# Designing a minibinder against a VanZ-like domain protein

The target was a VanZ-like domain-containing protein from Blastocatellia. Its family is named after VanZ, a protein linked to teicoplanin resistance. The binder was a 65-residue minibinder.

Target sequence: MIKRTLSRNDVKNPSSAWQRLGRYGPLFFWILLIAFASTSEFSALNTSTVVRPLLLWFFPNLSEARIAAIHFLIRKTAHFTEYAVLAFLARRAFITSSNAFIQRHWFQVGVILVVIYSLLDEFHQSFEPSRTASIYDSAIDVAGGLSVLLVLKLYDKRVGRHAVQNG

Starting design: DDFLDRDDEFFFALFFRAYPYQFFAFIAPVLLPGPPPPNYPYYYFFVFRDFLEDVEELLREFERR

The two are predicted to dock like this:
């Protein structure tokens, strides 16, 4: 007869750890993955050792200049994509945040994250002897992240998290 | 949190639709034999416009769900 009411502390403690992991876990993992892929130990050696043989297998008459240009462009599109996914995961975490400022301003916080992380990534690369830091590389990264943030902002406006849609 | 599954589906659809446009914008012009194109502003304009039309179509699809 008497309904048992769960303590607020009991429900909050176990579920808050899982909620934080589900909310920020993919974002944090992706941030680490970008940092790892940016190290000269893996990104330069691995991409050149894979890209060059594959290009010559399918296009055996490619000149060295074109192989180098295509490899460069593949790396830039990969950075564009990395930051596109970063932007999505950032929004995913921020719109479910318990912090009202972050939840309300997910777009602005996301833009700041993308810009700052891209600049930090470029700054980190400037310490590698075989690499040249370039503000244009950061521009490509920001373009990837910003394009997704803009599409997702439009998506929120037209499809969004309408209260009426929750049945 | 029901909206997260729908948001995830939208992003994956966007992501896979965007992939060919990256290839045609950046990779295909270098892959072709001959000198690199000196100035193709109308080529990049049409690639970008076609991508925006695909994004609009995707938004309409999810708007109707």
């Amino acid at each position: 007869m008497i309904k048992r009411t769960l303590s607020r502390n009991d429900v909050k403690n176990p579920s808050s750890a899982w909620q934080r992991l589900g909310r920020y876990g993919p974002l944090f993992f992706w941030i680490l993955l970008i940092a790892f892929a940016s190290t000269s130990e893996f990104s330069a050696l691995n991409t050149s050792t894979v890209v060059r043989p594959l290009l010559l297998w399918f296009f055996p008459n490619l000149s060295e200049a074109r192989i180098a240009a295509i490899h460069f462009l593949i790396r830039k599109t990969a950075h564009f994509t990395e930051y596109a996914v970063l932007a999505f995961l950032a929004r995913r975490a921020f719109i479910t945040s318990s912090n009202a400022f972050i939840q309300r301003h997910w777009f602005q916080v996301g833009v700041i994250l993308v810009v700052i992380y891209s600049l930090l990534d470029e700054f980190h690369q400037s310490f590698e002897p075989s690499r040249t830091a370039s503000i244009y590389d950061s521009a490509i990264d920001v373009a990837g992240g910003l394009s997704v943030l803009l599409v997702l902002k439009l998506y929120d406006k037209r499809v969004g998290r309408h209260a009426v849609q929750n049945g | 949190d029901d909206f997260l599954d729908r948001d995830d589906e939208f992003f994956f659809a966007l992501f896979f639709r965007a992939y060919p446009y990256q290839f045609f914008a950046f990779i295909a012009p270098v892959l072709l034999p001959g000198p690199p194109p000196p100035n193709y502003p109308y080529y990049y304009f049409f690639v970008f416009r076609d991508f925006l039309e695909d994004v609009e179509e995707l938004l309409r699809e999810f708007e109707r769900r």

The target's site was mostly helical. One stretch was greasy, with I70, L73, F80, V85, F88, V148, V151 and L152. Around it sat positive charge from R66, R91, R92, R158 and R161, with Y155 nearby. The binder met this surface with a long helix 1 and a shorter helix 2.

Every structure and binding effect described here was computed, not measured. Each trial was compared with the reference, meaning the best design so far.

## Trial 1: F11→L/R60→Y

In helix 1, the binder's F11 packed against the target's V85, F88 and V148. In helix 2, R60 sat near R158, positive beside positive.

The variant was predicted to bind much more weakly, so the reference stayed. L11 touched F88 and L152 but lost V85 and V148, while Y60 found no lasting partner. Leucine lacks phenylalanine's aromatic ring, which may have cost contact, though the two changes came together.

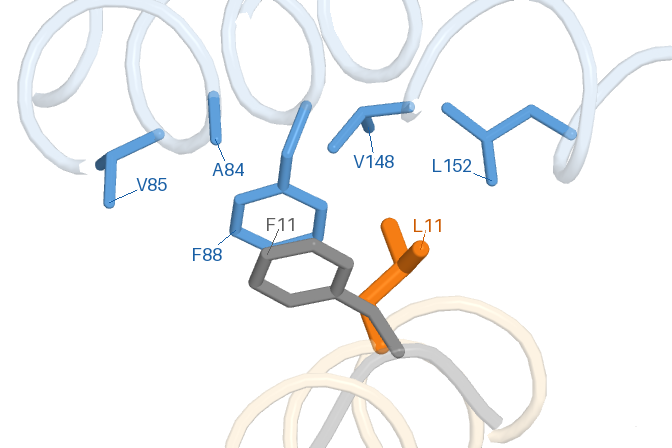
Close-up of F11→L, with the old side chain in gray, the new one in orange and target residues including V85, F88, V148 and L152 in blue. The close-ups each come from a single predicted structure, whose polar contacts are dashed; the description keeps to bonds found in a majority of the models.

## Trial 2: L32→V/G34→M/V55→L/R60→K

The binder's L32 and G34, near the end of helix 1, made only marginal contact with the target's R66. V55 in helix 2 packed on V151, and R60 again lay near R158.

Predicted binding was greatly reduced, and the reference was kept. The model could not place this variant reliably, so there were no new contacts to read. The old ones did not explain the size of the drop.

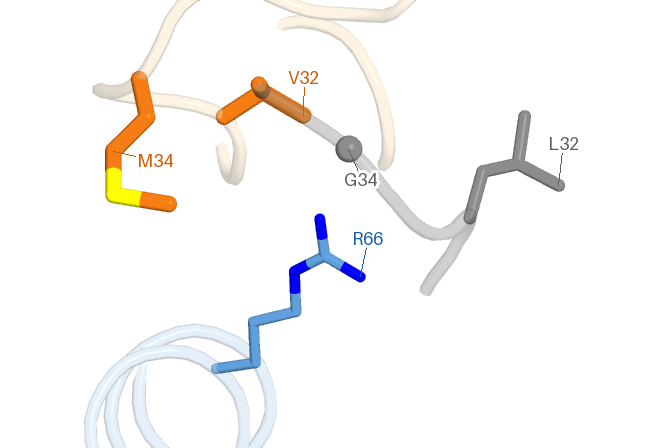
Close-up of L32→V and G34→M beside the target's R66, with the variant laid onto the earlier design's pose.

## Trial 3: D8→E/L31→P

D8 in helix 1 formed a salt bridge with the target's R92 and touched F88. Further along that helix, L31 packed on F59, L62 and I70.

By the score, the pair was far inferior, and the reference did not move. No dependable pose emerged. E8 kept the negative charge, whereas proline tends to disrupt helices, so P31 is a plausible contributor but not an isolated one.

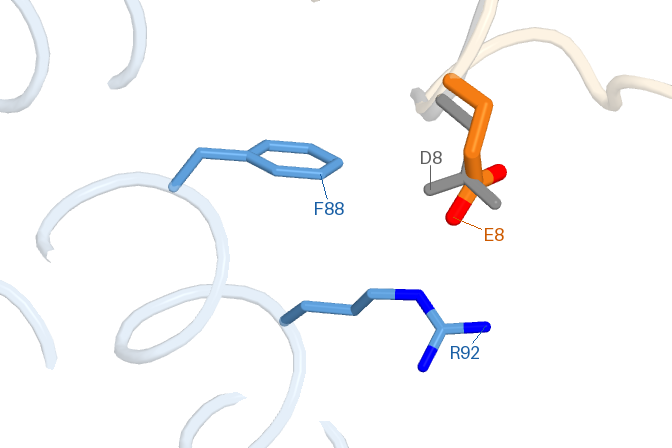
Close-up of D8→E near the target's F88 and R92, with the variant laid onto the earlier design's pose.

## Trial 4: V30→D/E56→Q/L59→D/F62→M

V30 in helix 1 packed on the target's I70 and L73. In helix 2, E56 paired with R158, L59 lay on L154 and Y155, and F62 lay on Y155.

The predicted effect was strongly negative, and the starting design remained the reference. The binding pose was too uncertain to interpret. Charged aspartates in place of two greasy residues probably suited those surfaces poorly, but four changes were mixed here.

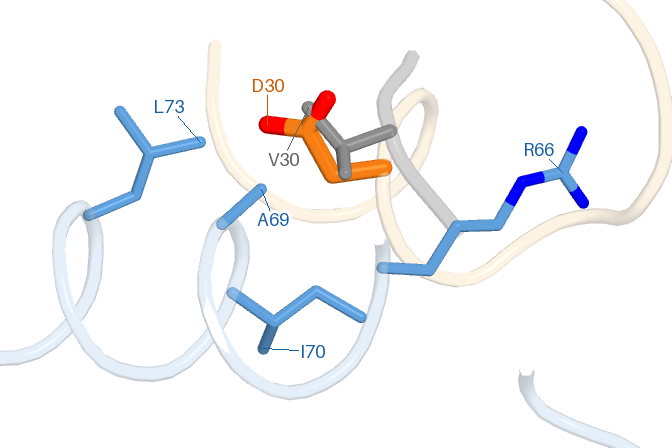
Close-up of V30→D near the target's R66, A69, I70 and L73, with the variant laid onto the earlier design's pose.

## Trial 5: F11→A/F15→M

Both residues faced the target from helix 1: F11 on V85, F88 and V148, and F15 on T81.

This variant was predicted to bind far more weakly, so neither change was kept. A11 reached only F88, and M15 shifted from T81 to V85. Elsewhere, F3 lost I95 and T96, and I27 lost L73. Alanine was probably too small to replace the ring at position 11, though M15's share is unknown.

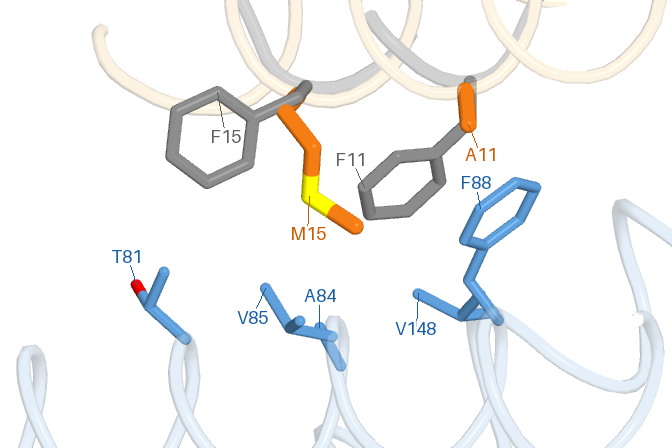
Close-up of F11→A and F15→M, with target residues T81, A84, V85, F88 and V148.

## Trial 6: F15→A/L32→F/V55→I/F62→D

The binder's F15 packed on the target's T81, L32 only grazed R66, V55 met V151, and F62 lay on Y155.

A large loss in predicted binding followed, and the reference was unchanged. The model gave no trustworthy placement. Shrinking position 15 and putting a charge at 62 may both have removed nonpolar contact, but the trial could not separate them.

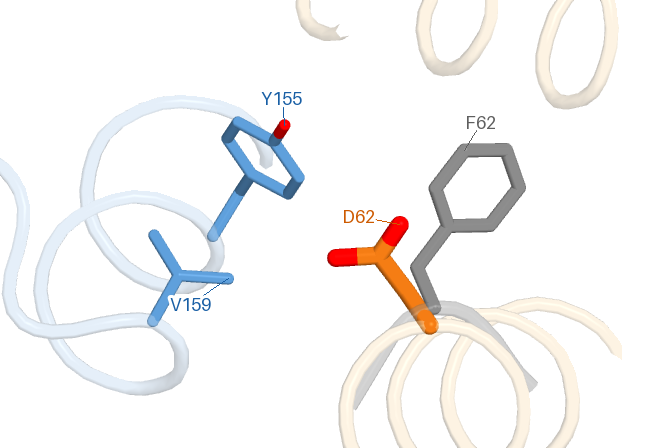
Close-up of F62→D, with target residues Y155 and V159.

## Trial 7: Q22→I/P33→E

In helix 1, Q22 made only passing contact with the target's T77, F80 and T81. P33 was similarly marginal beside R66.

The pair was predicted to bind more tightly, so both changes were carried into a new reference. Yet I22 made no lasting contact, and E33 still only brushed R66. The visible gains came from the unchanged Y19, which packed on F80 and hydrogen-bonded to S147 and the backbone of V148. F3 lost I95. The contacts at the changed positions did not explain the improvement.

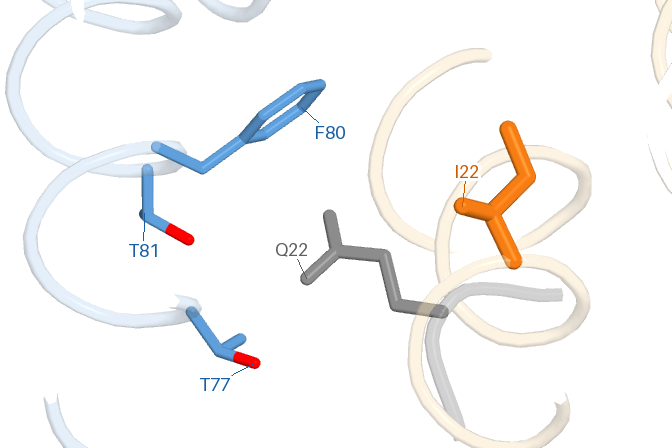
Close-up of Q22→I, with target residues T77, F80 and T81.

## Trial 8: F3→D/Y19→H/Y44→V

In the new reference, F3 at the start of helix 1 had no settled contact. Y19 packed on the target's F80 and V148 and held its hydrogen bonds to S147 and V148. Y44 in helix 2 touched nothing consistently.

Predicted binding was improved, and all three changes joined the reference. D3 packed on R161 and H162 and hydrogen-bonded to H162. H19 moved to T81, packing and hydrogen-bonding there, while V44 stayed idle. I22 now reached T77 and F80, though F23 lost both and V55 lost V151. An acidic residue beside R161 is a likely part of the gain.

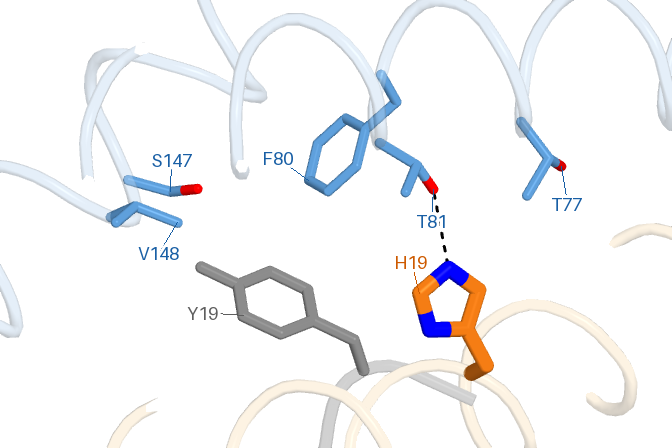
Close-up of Y19→H, with target residues T77, F80, T81, S147 and V148.

## Trial 9: D5→E/E33→G

D5 had no steady partner on the target. E33, late in helix 1, hydrogen-bonded to R66 through its backbone.

The variant was inferior by the score, and the reference held. G33 made only slight contact with R66, and E5 stayed without a partner. R6 lost its hydrogen bonds to Y155 and the backbone of G160, and L4 lost T96. Glycine's flexibility may have loosened the helix at position 33, though D5→E was not tested apart.

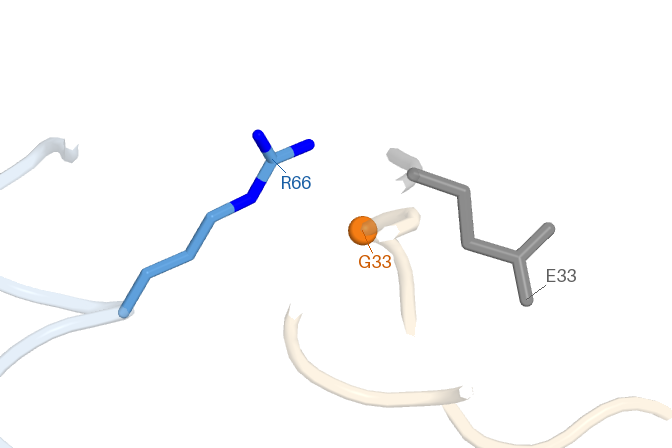
Close-up of E33→G beside the target's R66.

## Trial 10: D3→N/D7→Q/F10→M/F26→M

D3 contacted the target's R161 and H162. D7 formed salt bridges with R91 and R161 and hydrogen-bonded to Y155. F10 packed on V151, L152 and Y155, while F26 hardly met L73.

Predicted binding fell sharply, leaving the reference in place. No reliable pose was available. Two negative charges facing arginines were gone, a plausible cost, but the two methionines arrived with them.

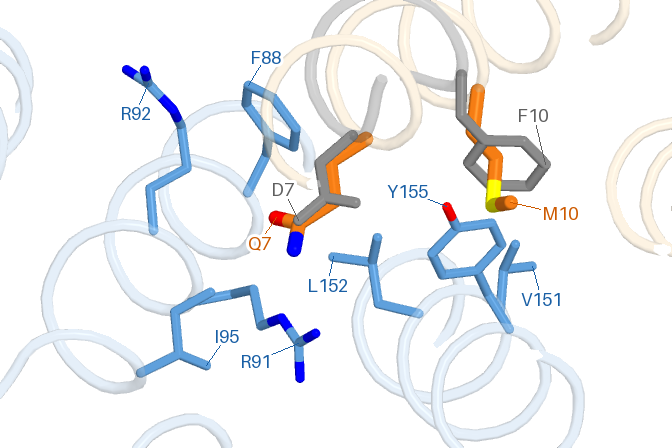
Close-up of D7→Q and F10→M, with target residues including R91, V151, L152 and Y155.

## Trial 11: R6→Y/F11→W/L31→H/E56→R

R6 hydrogen-bonded to the target's Y155 and the backbone of G160. F11 packed on A84, V85, F88 and V148, L31 on F59, L62 and I70, and E56 paired with R158.

The combination was predicted to bind much more weakly and was dropped. Its pose could not be trusted. R56 would have set positive charge against R158, one likely problem among four changes.

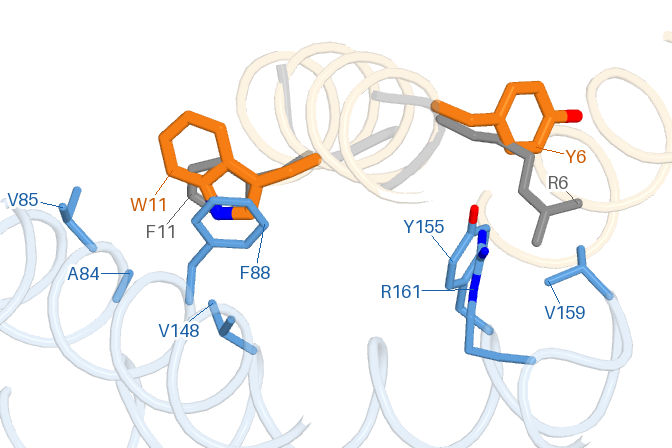
Close-up of F11→W and R6→Y, with target residues including V85, F88, V148 and Y155.

## Trial 12: D3→N/D8→E/I22→M/L31→E

D3 held the target's R161 and H162, D8 paired with R92 and touched F88, I22 packed on T77 and F80, and L31 covered F59, L62 and I70.

Predicted binding was reduced, and the reference stayed. N3 kept only R161. E8 kept F88 but lost the salt bridge, M22 kept only F80, and E31 merely grazed R66. D7, A18 and H19 each gained a contact, which did not offset the losses. A charged side chain at 31 probably suited that greasy patch badly.

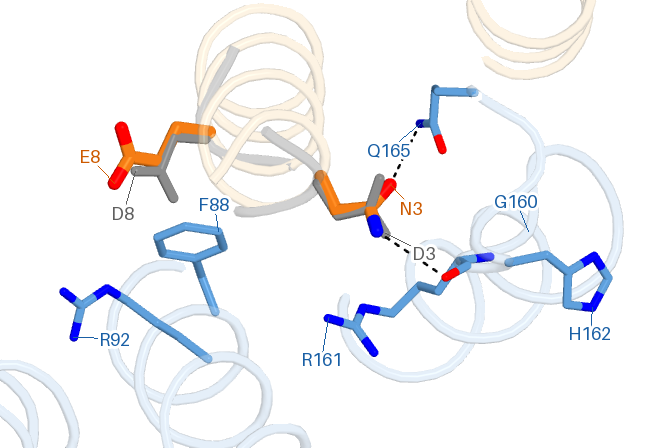
Close-up of D3→N and D8→E, with target residues including F88, R92, R161 and H162.

## Trial 13: D3→F/H19→Y/E33→P/V44→Y

All four changes restored residues of the starting design. D3 held the target's R161 and H162, H19 held T81, E33 made its backbone hydrogen bond to R66, and V44 was idle.

The set was predicted to bind more weakly, so the reference kept its own residues. F3 scarcely met R161, and P33 scarcely met R66. Y19 regained F80, V148 and S147, while I22 lost T77 and F80. Phenylalanine cannot supply aspartate's charge near R161, which may explain part of the loss.

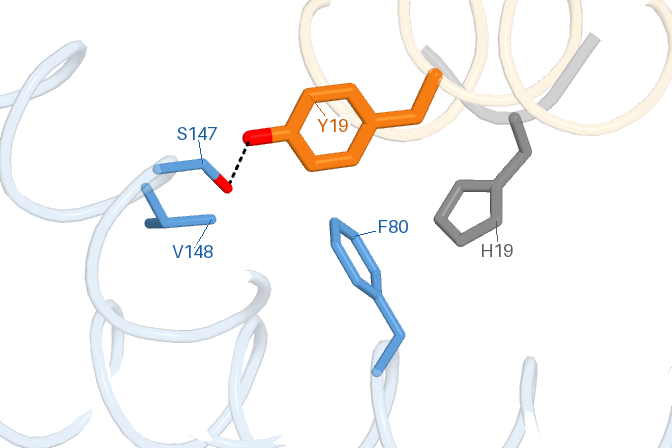
Close-up of H19→Y, with target residues F80, S147 and V148 and the old binder laid onto the new pose.

## Trial 14: A18→M/P20→K/L31→I/E33→R

A18 and P20, midway along helix 1, lacked steady contacts. L31 packed on the target's F59, L62 and I70, and E33 used its backbone to hydrogen-bond to R66.

The predicted effect was positive, and all four changes entered the reference. M18 packed on F80, S147 and V148. I31 kept F59 and I70, lost L62, and gained a backbone hydrogen bond to R66. R33 preserved its own, and K20 touched nothing steadily. Methionine's larger nonpolar side chain probably helped at 18, though its share was not isolated.

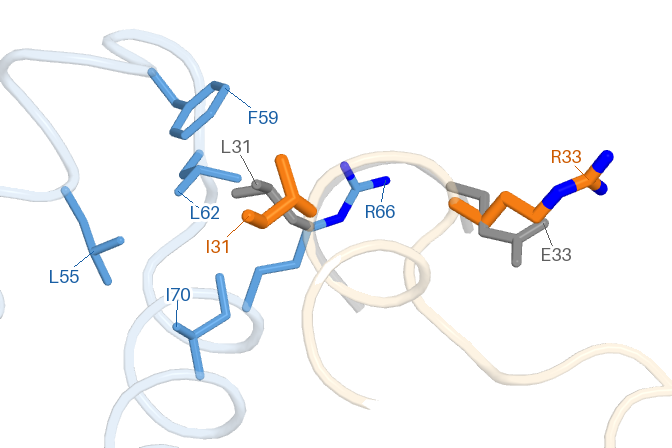
Close-up of L31→I and E33→R, with target residues including F59, L62, R66 and I70.

## Trial 15: D1→N/L4→A/I31→V/E63→Y

D1 had no steady contact. L4 packed on the target's T96, I31 on F59 and I70, and E63 in helix 2 formed a salt bridge with R158.

The variant was far inferior by the score, and the reference was retained. It had no dependable pose. Tyrosine could not replace the glutamate's negative charge opposite R158, a possible reason that the mixture leaves unproven.

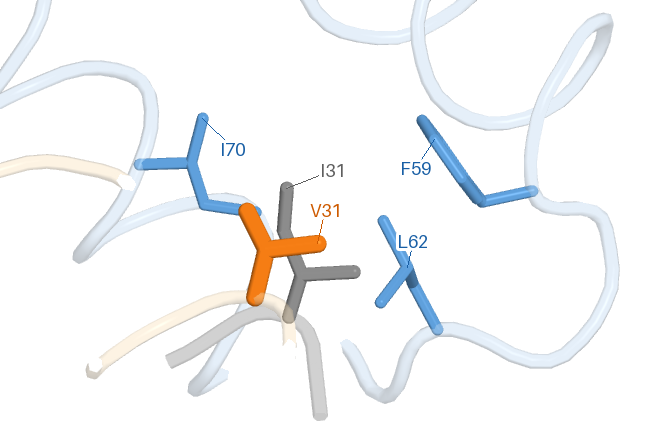
Close-up of I31→V, with target residues F59, L62 and I70.

## Trial 16: F11→W/I22→M/V30→N/L59→A

F11 packed on the target's V85, F88 and V148, I22 on F80, and V30 on R66 and I70. L59 lay on L154, Y155 and R158.

Much weaker binding was predicted, and nothing was carried forward. The model again offered no firm placement. Polar N30 and small A59 probably gave up nonpolar contact, but neither was tested alone.

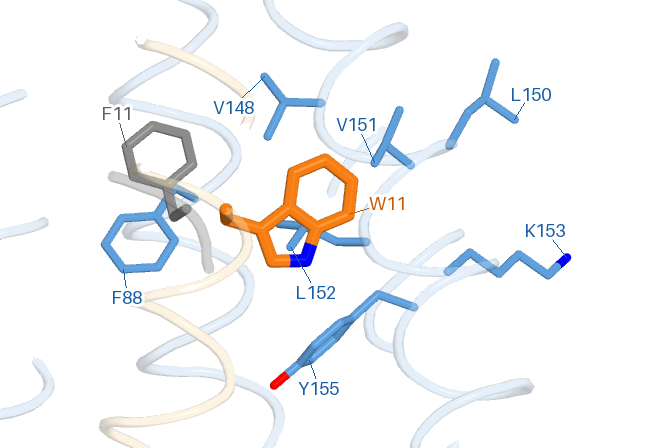
Close-up of F11→W, with target residues including F88, V148, V151 and L152 and the variant laid onto the earlier design's pose.

## Trial 17: F26→W/E56→L/L59→R/F62→N

F26 packed on the target's L73, E56 paired with R158, L59 covered L154, Y155 and R158, and F62 lay on Y155.

Predicted binding was again greatly reduced, and the reference stood. No confident contacts could be read. Losing E56's negative charge while adding R59's positive one near R158 was likely unfavorable, though two aromatic residues changed as well.

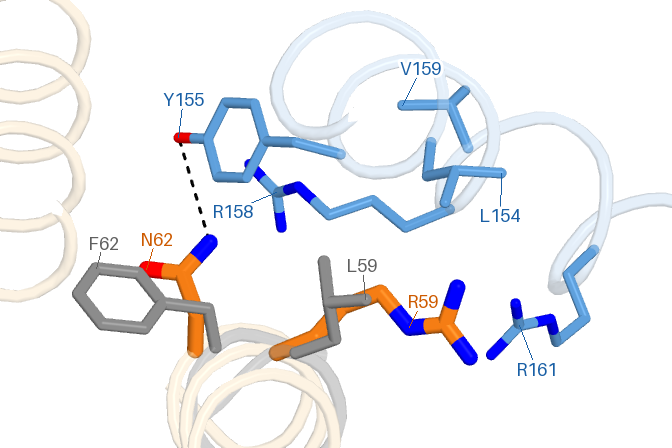
Close-up of L59→R and F62→N, with target residues including L154, Y155 and R158.

## The best design, and what this target wants

The best design was the one set in trial 14, predicted to bind far more tightly than the start.

Final design: DDDLDRDDEFFFALFFRMHKYIFFAFIAPVILRGPPPPNYPYYVFFVFRDFLEDVEELLREFERR

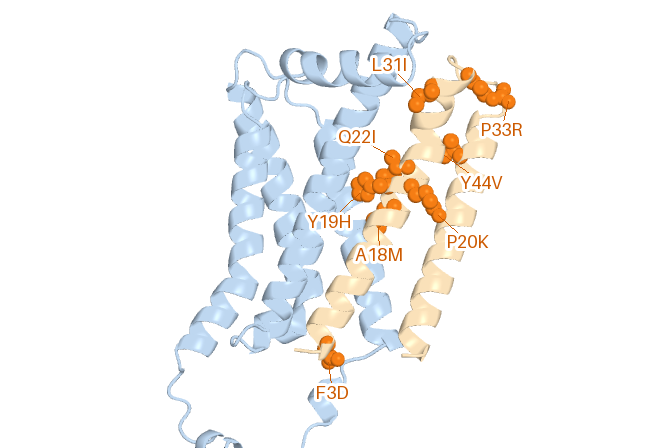
The whole final complex, with the target in pale blue, the binder in pale orange and the side chains that differ from the start as orange spheres.

The predictions favored acidic residues opposite the target's arginines: D3 near R161, D7 near R91 and R161, D8 near R92, and E56 and E63 near R158. Aspartate seemed to suit position 8 better than glutamate, though both tests were mixed.

Along the greasy surface, the favored residues were nonpolar. F11 outlasted leucine, alanine and tryptophan, always in mixed trials. F10, F15, V30, L59 and F62 likewise belonged to the retained interface, and M18 and I22 arrived in improved designs. Position 31 appeared to want leucine or isoleucine; proline, histidine, glutamate and valine all came in weaker combinations.

Some positions stayed ambiguous. H19 arrived alongside D3, so its own value is unclear. At 33, both glutamate and arginine appeared in improved designs, so side-chain charge does not explain the preference; a backbone hydrogen bond to R66 was common to both in the later references. R60 sat near R158 despite their like charges, yet neither tyrosine nor lysine came with an improvement.

What the predictions advise against is charge or strong polarity on the greasy patch, small residues in place of large nonpolar ones, and losing acidic partners for the arginines.